Q: Which surface does this nanobody cover on its target, a bacterial addiction module antidote protein of the HigA family?

Target: MVEQLHPIHPGEILLEEFLKPLKISQYRLAKDITVPARRINEIVHGTRAVTPDTALRLSKYFGLSERYWLNIQTHYDLDVEKARLKDRLDQEVRVYLFPNSGQQPQMVREAKADFVDKTRVGTFAEPTKNES

Starting nanobody: QVQLQESGGGLVQAGGSLRLSCAASAANFRFYSMGWYRQAPGKERAAAAAASSSGSTSAADSVKGRFTISRDNAKNTVYLQMNSLKPEDTAVYYCAARLFGMEDYDYWGQGTQVTVSS

Backbone model:
Amino acid sequence: MVEQLHPIHPGEILLEEFLKPLKISQYRLAKDITVPARRINEIVHGTRAVTPDTALRLSKYFGLSERYWLNIQTHYDLDVEKARLKDRLDQEVRVYLFPNSGQQPQMVREAKADFVDKTRVGTFAEPTKNES
Amino acid sequence: QVQLQESGGGLVQAGGSLRLSCAASAANFRFYSMGWYRQAPGKERAAAAAASSSGSTSAADSVKGRFTISRDNAKNTVYLQMNSLKPEDTAVYYCAARLFGMEDYDYWGQGTQVTVSS
């Protein structure tokens, strides 16, 4: 039973949104991207993380952004770790107080999930080739 | 493949309320971020509210405090509660979905008209 509170492992997406709908077996995937079948099985079952090597292979195979699988993995890892840490970050970690403590230093600025409106009419994949 | 069907649009007096619903046909609805967009006459389509696959929500500044998005994963449905409606909220409202991790919304409903009279 799947609920919103469970972190989404990249293996769930791989199995349910790619392998099953495309009717690709785990063995065929492993063969086609040249990795051990056990690796795919463990990823699908959520017991193995997607590493950069595997992420690049999966992204090339499915025609996705090279960052796709690692972004999902990172989100999963942070969600799991936050649940494990609970209040420990506040209890165990002191906040470094920069000079002019009311300012956010540039060195903590990073790329982050963008909730701003992206209204471009994009396509995930276009069926532009029909033969050949 | 995801199909989206909006309902709940209509004519309402300024100051009134409406609740939009969007039913999704997806095998794994919980993997999708859902959004409501609107397009007023002569304007570009703009985001109104979004609910991530993890349940986080956001709303455009122009509707914060008045519009609330919610989702019910058990019913494969996302809602937009619109309160304190103003004539400038008049638009076609679209439900949209994207698979977790994608940059763009790839699935759109046909839209439902909301008209707010003075």

A: It covers a largely hydrophobic patch formed by the target's Ile8, Ile13, Phe18, Leu64, Tyr68, Ile72 and His75, bordered by acidic Glu12, Glu16 and Glu17. All structures and outcomes here are computed, so real binding may differ. Numbering is sequential along each chain, and mutations are always in the binder. Each design is built on and compared with the reference, the best one yet.

Q: Ser54 in CDR2 has no stable contact, while Phe100 in CDR3 rests against target Ile8, Ile72 and His75. How do Ser54Asn and Phe100Leu change predicted binding?

A: They leave it about as is, and the reference stands. The binder shifts, Asn54 hydrogen-bonds to target Asp79, and Gly101's backbone to target Asn71, but Leu99 leaves target Phe18. Leu100 keeps the ring's contacts, suggesting that aromaticity is dispensable here.

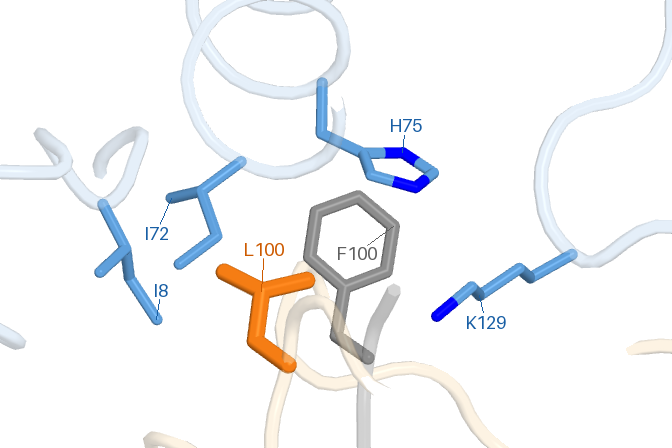
Phe100Leu beside target Ile8, Ile72 and His75, with the old side chain gray, the new one orange and target residues blue. Dashes in these pictures mark polar contacts in a single prediction; only those that persist from model to model count as bonds in the text.

Q: Phe100's neighbor Met102 lies against target Leu64 and Tyr68. Is predicted binding better after Phe100Val and Met102Leu?

A: No, it's far worse, with no reliable placement of the binder. Shorter, branched side chains may fit this patch poorly, though either mutation could be responsible.

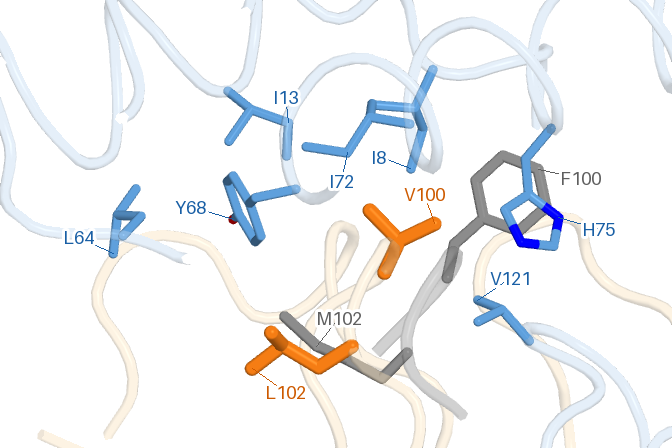
Phe100Val and Met102Leu with target Ile8, Leu64, Tyr68, Ile72 and His75.

Q: In CDR1, Arg30 forms a salt bridge with target Glu12, and Tyr32 hydrogen-bonds to target Glu17. In CDR3, Leu99 contacts target Ile13, Glu17 and Phe18. Is a design with Arg30Ser, Tyr32Trp and Leu99Ile predicted to outperform the reference?

A: No, it underperforms badly, and its position is uncertain. Removing both a positive charge and a hydroxyl plausibly weakens the hold on the acidic border.

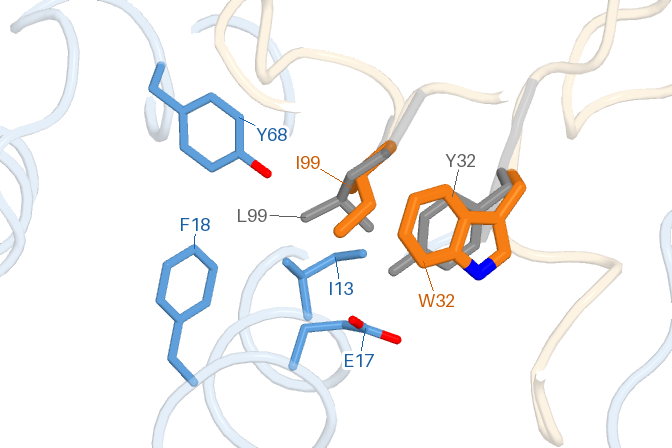
Leu99Ile and Tyr32Trp, overlaid on the reference pose, near target Ile13, Glu17 and Phe18.

Q: True or false: Phe100Leu with Met102Glu, changing both residues that span the patch from target Ile8 to Leu64, is expected to favor binding.

A: False; it is expected to disfavor binding. The binder moves, and Glu102 touches target Tyr68 but not Leu64. Leu100 loses the backbone hydrogen bond to target Tyr68, and Tyr32 lets go of target Glu17. Since leucine was tolerated earlier, the likelier cause is a charge on a hydrophobic surface.

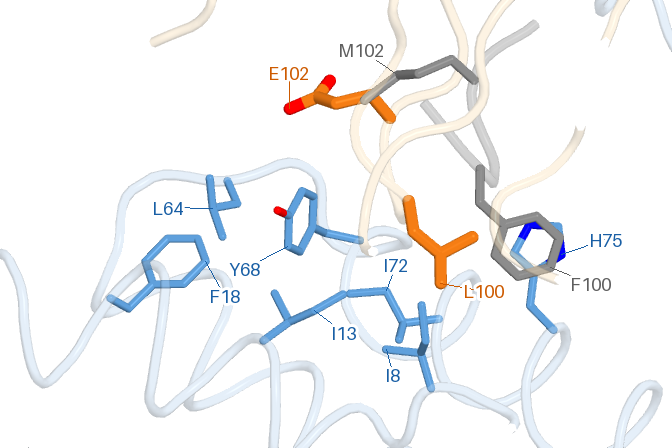
Phe100Leu and Met102Glu with target Ile8, Leu64, Tyr68 and Ile72.

Q: Ser54 and Ser58 lack steady partners, while Phe100 sits by target Ile8, Ile72 and His75. What do Ser54Asn, Ser58Thr and Phe100Leu do to modelled binding?

A: Very little, so the starting design remains the reference. Asn54 again reaches target Asp79, Leu100 keeps the ring's partners, and Thr58 finds none. Leu99 slips off target Ile13 and Phe18, perhaps offsetting the gains.

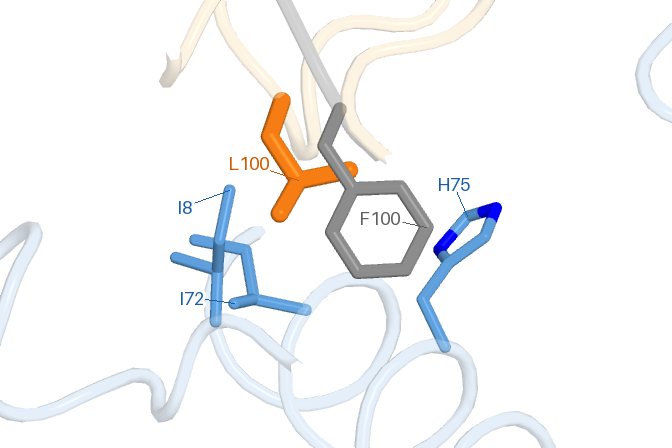
Phe100Leu with target Ile8, Ile72 and His75.

Q: Ser53 grazes target Ile8, while Ser54 and Asp104 have no lasting contact. Is predicted binding better after Ser53Thr, Ser54Asn and Asp104Lys?

A: Better, yes, and this becomes the reference. In a shifted pose, Thr53 settles against target Ile8, Asn54 brushes target Glu3 and Gln4, and Lys104 just reaches target Glu131. The extra methyl and the charge reversal may both suit this acid-edged hydrophobic site, but their effects aren't separated.

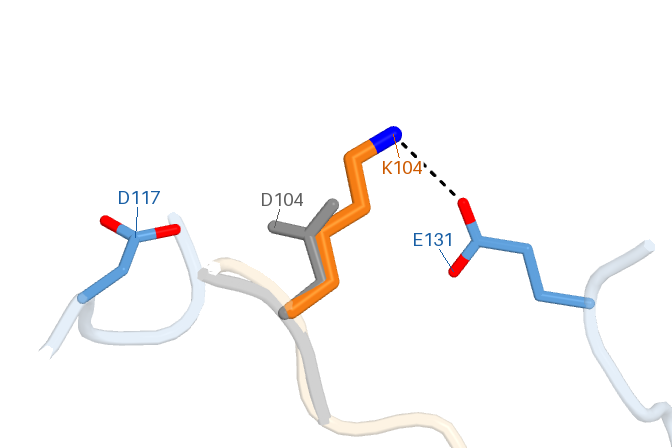
Asp104Lys near target Asp117 and Glu131, with the old binder overlaid on the new pose.

Q: Ser58 still has no steady partner. Does Ser58Thr alone outperform the reference in predicted binding?

A: No, they perform alike, and serine stays. Thr58 only skims target Thr119, Arg120 and Val121, probably too lightly to matter.

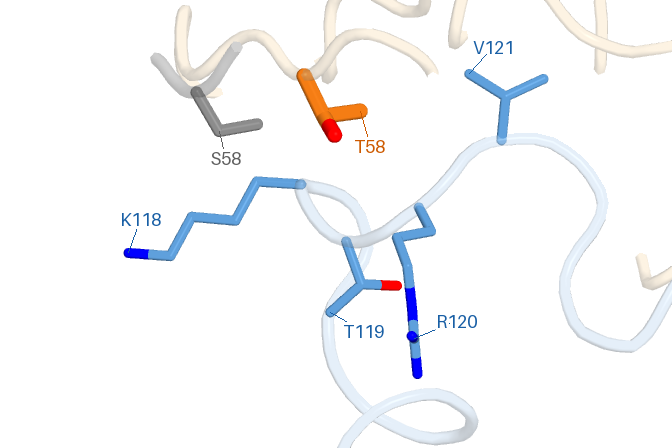
Ser58Thr beside target Thr119, Arg120 and Val121.

Q: Arg30 pairs with target Glu12, and Glu103 lightly touches target Lys118. True or false: Arg30Met with Glu103Asp is expected to favor binding.

A: False; predicted binding falls sharply, and no dependable pose emerges. Methionine, like serine earlier, cannot form the salt bridge. That loss is a plausible cause, though neither design changes Arg30 alone.

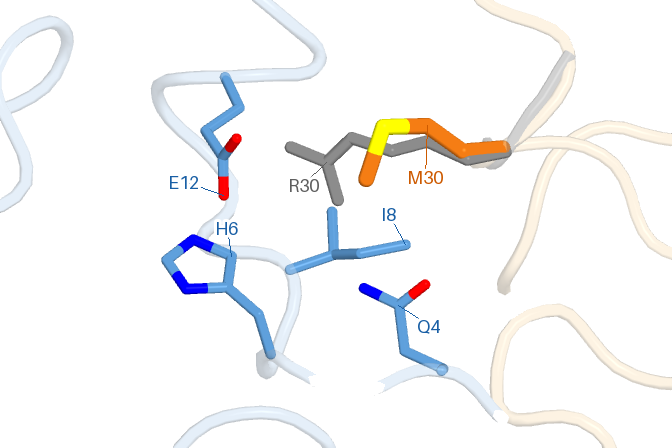
Arg30Met, overlaid on the reference pose, near target Ile8 and Glu12.

Q: Ser33 makes no regular contact, and Phe100 still meets target Ile8, Ile72 and His75. How do Ser33Thr and Phe100Leu change predicted binding?

A: They boost it, and both join the reference. Leu100 preserves the ring's contacts. As the binder shifts, Asn54 hydrogen-bonds to target Asp79 and Gly101 to target Asn71, while Leu99 leaves target Ile13 and Phe18. Those bonds also appeared in designs with no gain, and Thr33 has no steady partner, so contacts don't fully explain this.

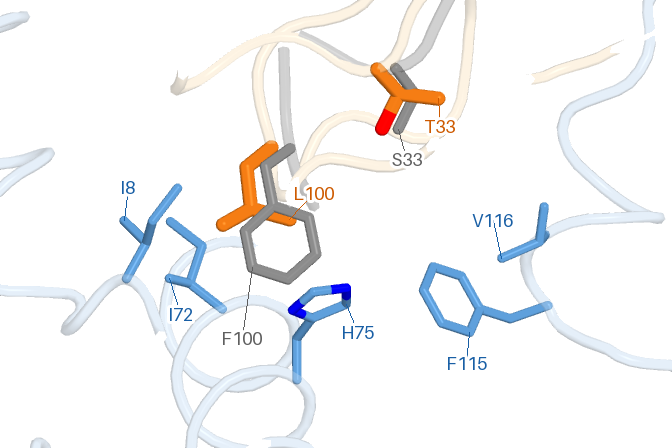
Phe100Leu and Ser33Thr with target Ile8, Ile72, His75, Phe115 and Val116.

Q: Thr53 leans on target Ile8, Gly101's backbone bonds to target Asn71, and Met102 contacts target Tyr68. Is modelled binding better after Thr53Phe, Gly101Pro and Met102Leu?

A: No, it's much worse, and the binder cannot be placed with confidence. Proline removes the backbone NH and restricts the loop, while phenylalanine may crowd its site. Met102Leu also featured in an earlier steep drop, so all are suspects.

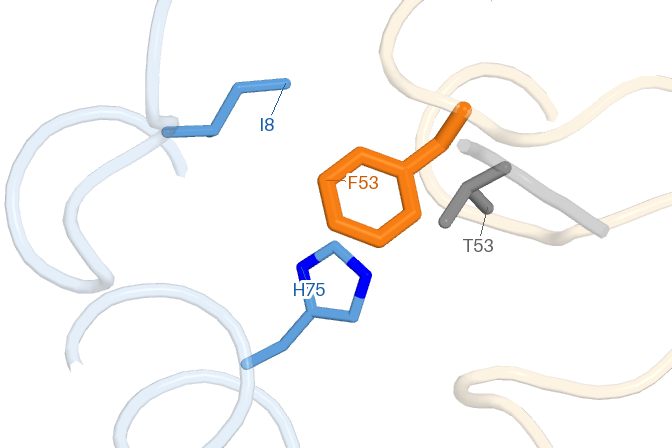
Thr53Phe with target Ile8 and His75.

Q: Phe31 nestles among target Ile8, Glu12, Ile13, Glu16 and Glu17, while Glu103 brushes target Arg67 and Asn71. Is a design with Phe31Arg and Glu103Tyr predicted to outperform the reference?

A: No, it underperforms by a wide margin, without a trustworthy pose. Arginine might seem suited to the glutamates, but probably covers the isoleucines poorly. Tyr103 may contribute too.

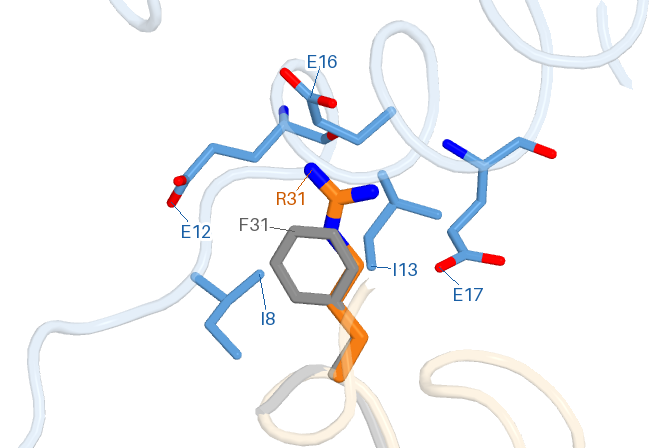
Phe31Arg, overlaid on the reference pose, among target Ile8, Glu12, Ile13, Glu16 and Glu17.

Q: Tyr32 hydrogen-bonds to target Glu17, Asn54 to target Asp79, and Leu100 sits against target Ile8, Ile72 and His75. True or false: Tyr32Lys, Asn54Trp and Leu100Tyr together are expected to favor binding.

A: False; they are expected to disfavor it strongly. Lys32 gains a salt bridge to target Glu17, but Trp54 trades target Asp79 for Ile8. Tyr100 leaves target Ile8 and hydrogen-bonds to His75, and Gly101's bond to target Asn71 disappears. The bulkier residues may push the loops out of position.

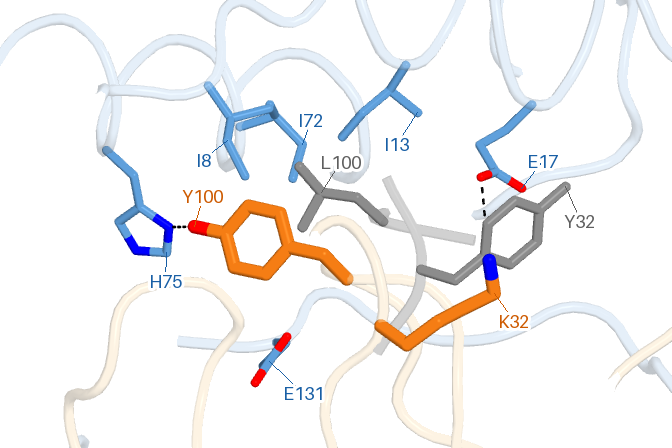
Leu100Tyr and Tyr32Lys with target Ile8, Glu17, Ile72 and His75.

Q: Tyr32, Thr53 and Gly101 contact target Glu17, Ile8 and Asn71, respectively. How do Tyr32Glu, Thr53Gly and Gly101Thr change predicted binding?

A: They erode it severely, leaving the pose unresolved. Glu32 would face a like charge, Gly53 has no side chain to offer, and Thr101 may strain the loop. Any of these could matter.

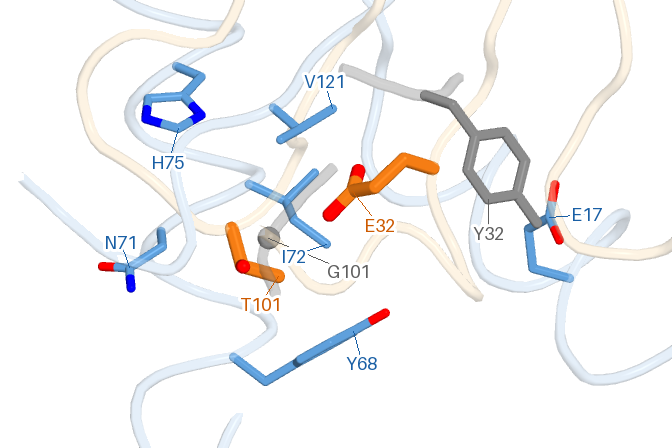
Gly101Thr and Tyr32Glu with target Glu17, Tyr68 and Asn71.

Q: Ser52 in CDR2 has no consistent contact. Is predicted binding better after Ser52Asp?

A: Better, yes, and it becomes the reference. Asp52 lies against target His75 and hydrogen-bonds to it, while framework Arg45 gains contact with target Phe124. This mutation stands alone, so the credit is its own; the carboxylate probably reaches a histidine that serine could not.

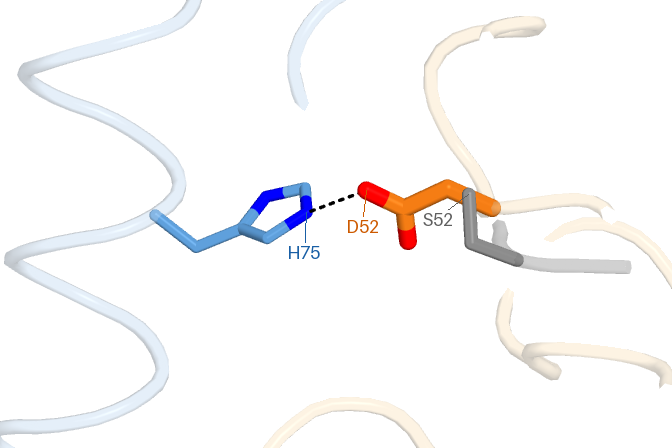
Ser52Asp beside target His75.

Q: Asn54 now bonds to target Asp79 and, backbone to backbone, Leu5. Leu100 contacts target Ile8, Ile13, Ile72 and His75, and Gly101 bonds to target Asn71. Does a design with Asn54Asp, Leu100Val and Gly101Pro outperform the reference in predicted binding?

A: No, it falls far short. Asp54 sits close to target Asp79, likely repelling it. Val100 keeps only target His75, and Pro101 rests against target Asn71 and Ile72 without the hydrogen bond. Asp52 also loses target His75. Valine again seems too short, though the causes are entangled.

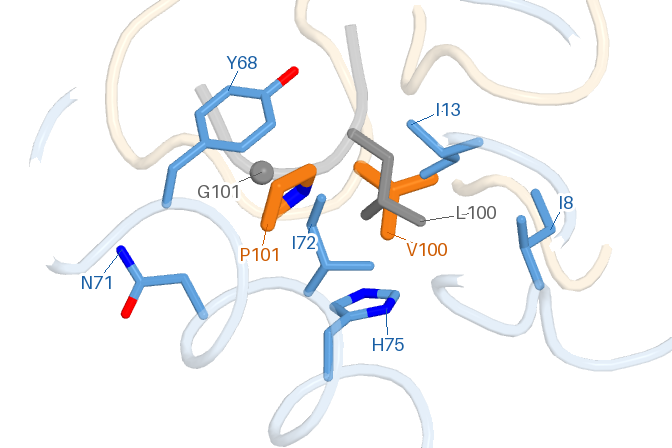
Leu100Val and Gly101Pro with target Ile8, Ile13, Asn71, Ile72 and His75.

Q: Ala50 touches target Val116, Asp52 bonds to target His75, and Asn54 to target Leu5 and Asp79. True or false: Ala50Val, Asp52Leu and Asn54His are expected to favor binding.

A: False; predicted binding is far weaker. Val50 and Leu52 have no stable partners, and His54 merely grazes target Gln4, Leu5 and Asp79. Losing CDR2's hydrogen bonds probably accounts for much of the drop.

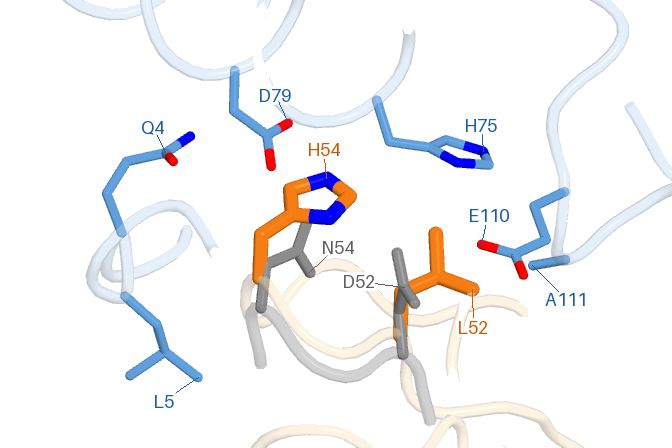
Asn54His and Asp52Leu with target Gln4, Leu5, His75 and Asp79.

Q: Phe31 still spans target Ile8, Glu12, Ile13, Glu16 and Glu17. How does Phe31Val change predicted binding?

A: It erodes it. Val31 retains target Ile8, Ile13 and Glu17 but loses Glu12 and Glu16, and Asn28 switches its hydrogen bond from target Glu17 to Glu12. Hydrophobicity without the ring's breadth appears insufficient.

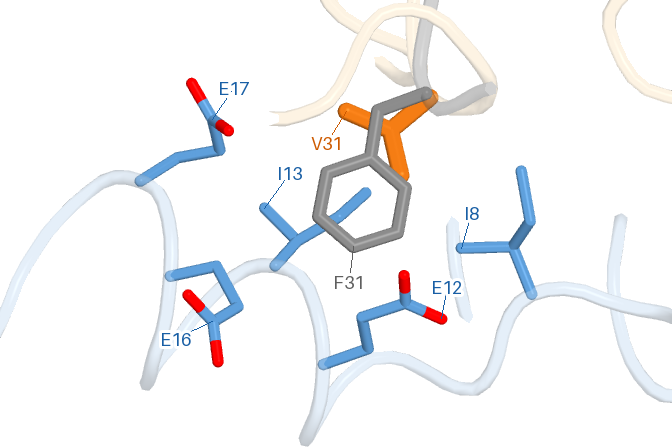
Phe31Val among target Ile8, Glu12, Ile13, Glu16 and Glu17.

Q: Which design is best overall?

A: The one carrying Ser33Thr, Ser52Asp, Ser53Thr, Ser54Asn, Phe100Leu and Asp104Lys. It is predicted to bind far better than the start, with a confidently modelled interface.

Its sequence: QVQLQESGGGLVQAGGSLRLSCAASAANFRFYTMGWYRQAPGKERAAAAAADTNGSTSAADSVKGRFTISRDNAKNTVYLQMNSLKPEDTAVYYCAARLLGMEKYDYWGQGTQVTVSS

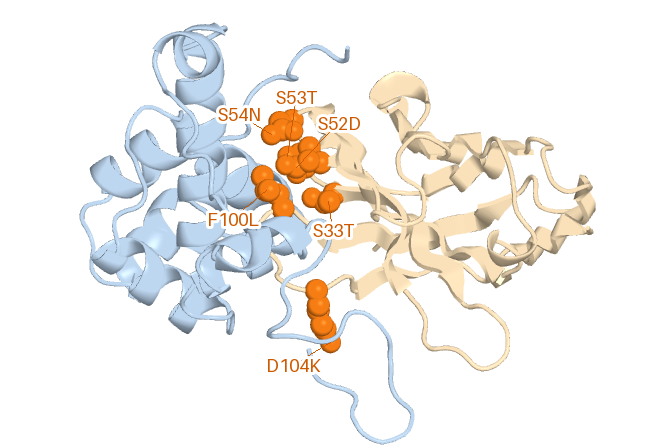
The whole final complex, with the target pale blue, the binder pale orange and side chains that differ from the start as orange spheres.

Q: What does this target want from a binder?

A: The predictions favor hydrophobic cover at the center: a broad ring at binder position 31 over target Ile8 and Ile13, leucine or phenylalanine at 100 against target Ile72 and His75, and methionine at 102 on target Tyr68. Around it, they favor matched polar partners: Arg30 for target Glu12, Asn28 for target Glu17, Asp52 for target His75 and Asn54 for target Asp79. Compact Thr53 suits target Ile8, and Gly101 offers its backbone to target Asn71.

Single mutations support Phe31 and Asp52 most directly; the rest is inferred from contacts and combined changes. The predictions argue against valine at 31 or 100, bulky rings at 53 or 54, replacing Gly101, and acidic side chains facing the target's Glu17, Asp79 or the hydrophobic surface around Leu64.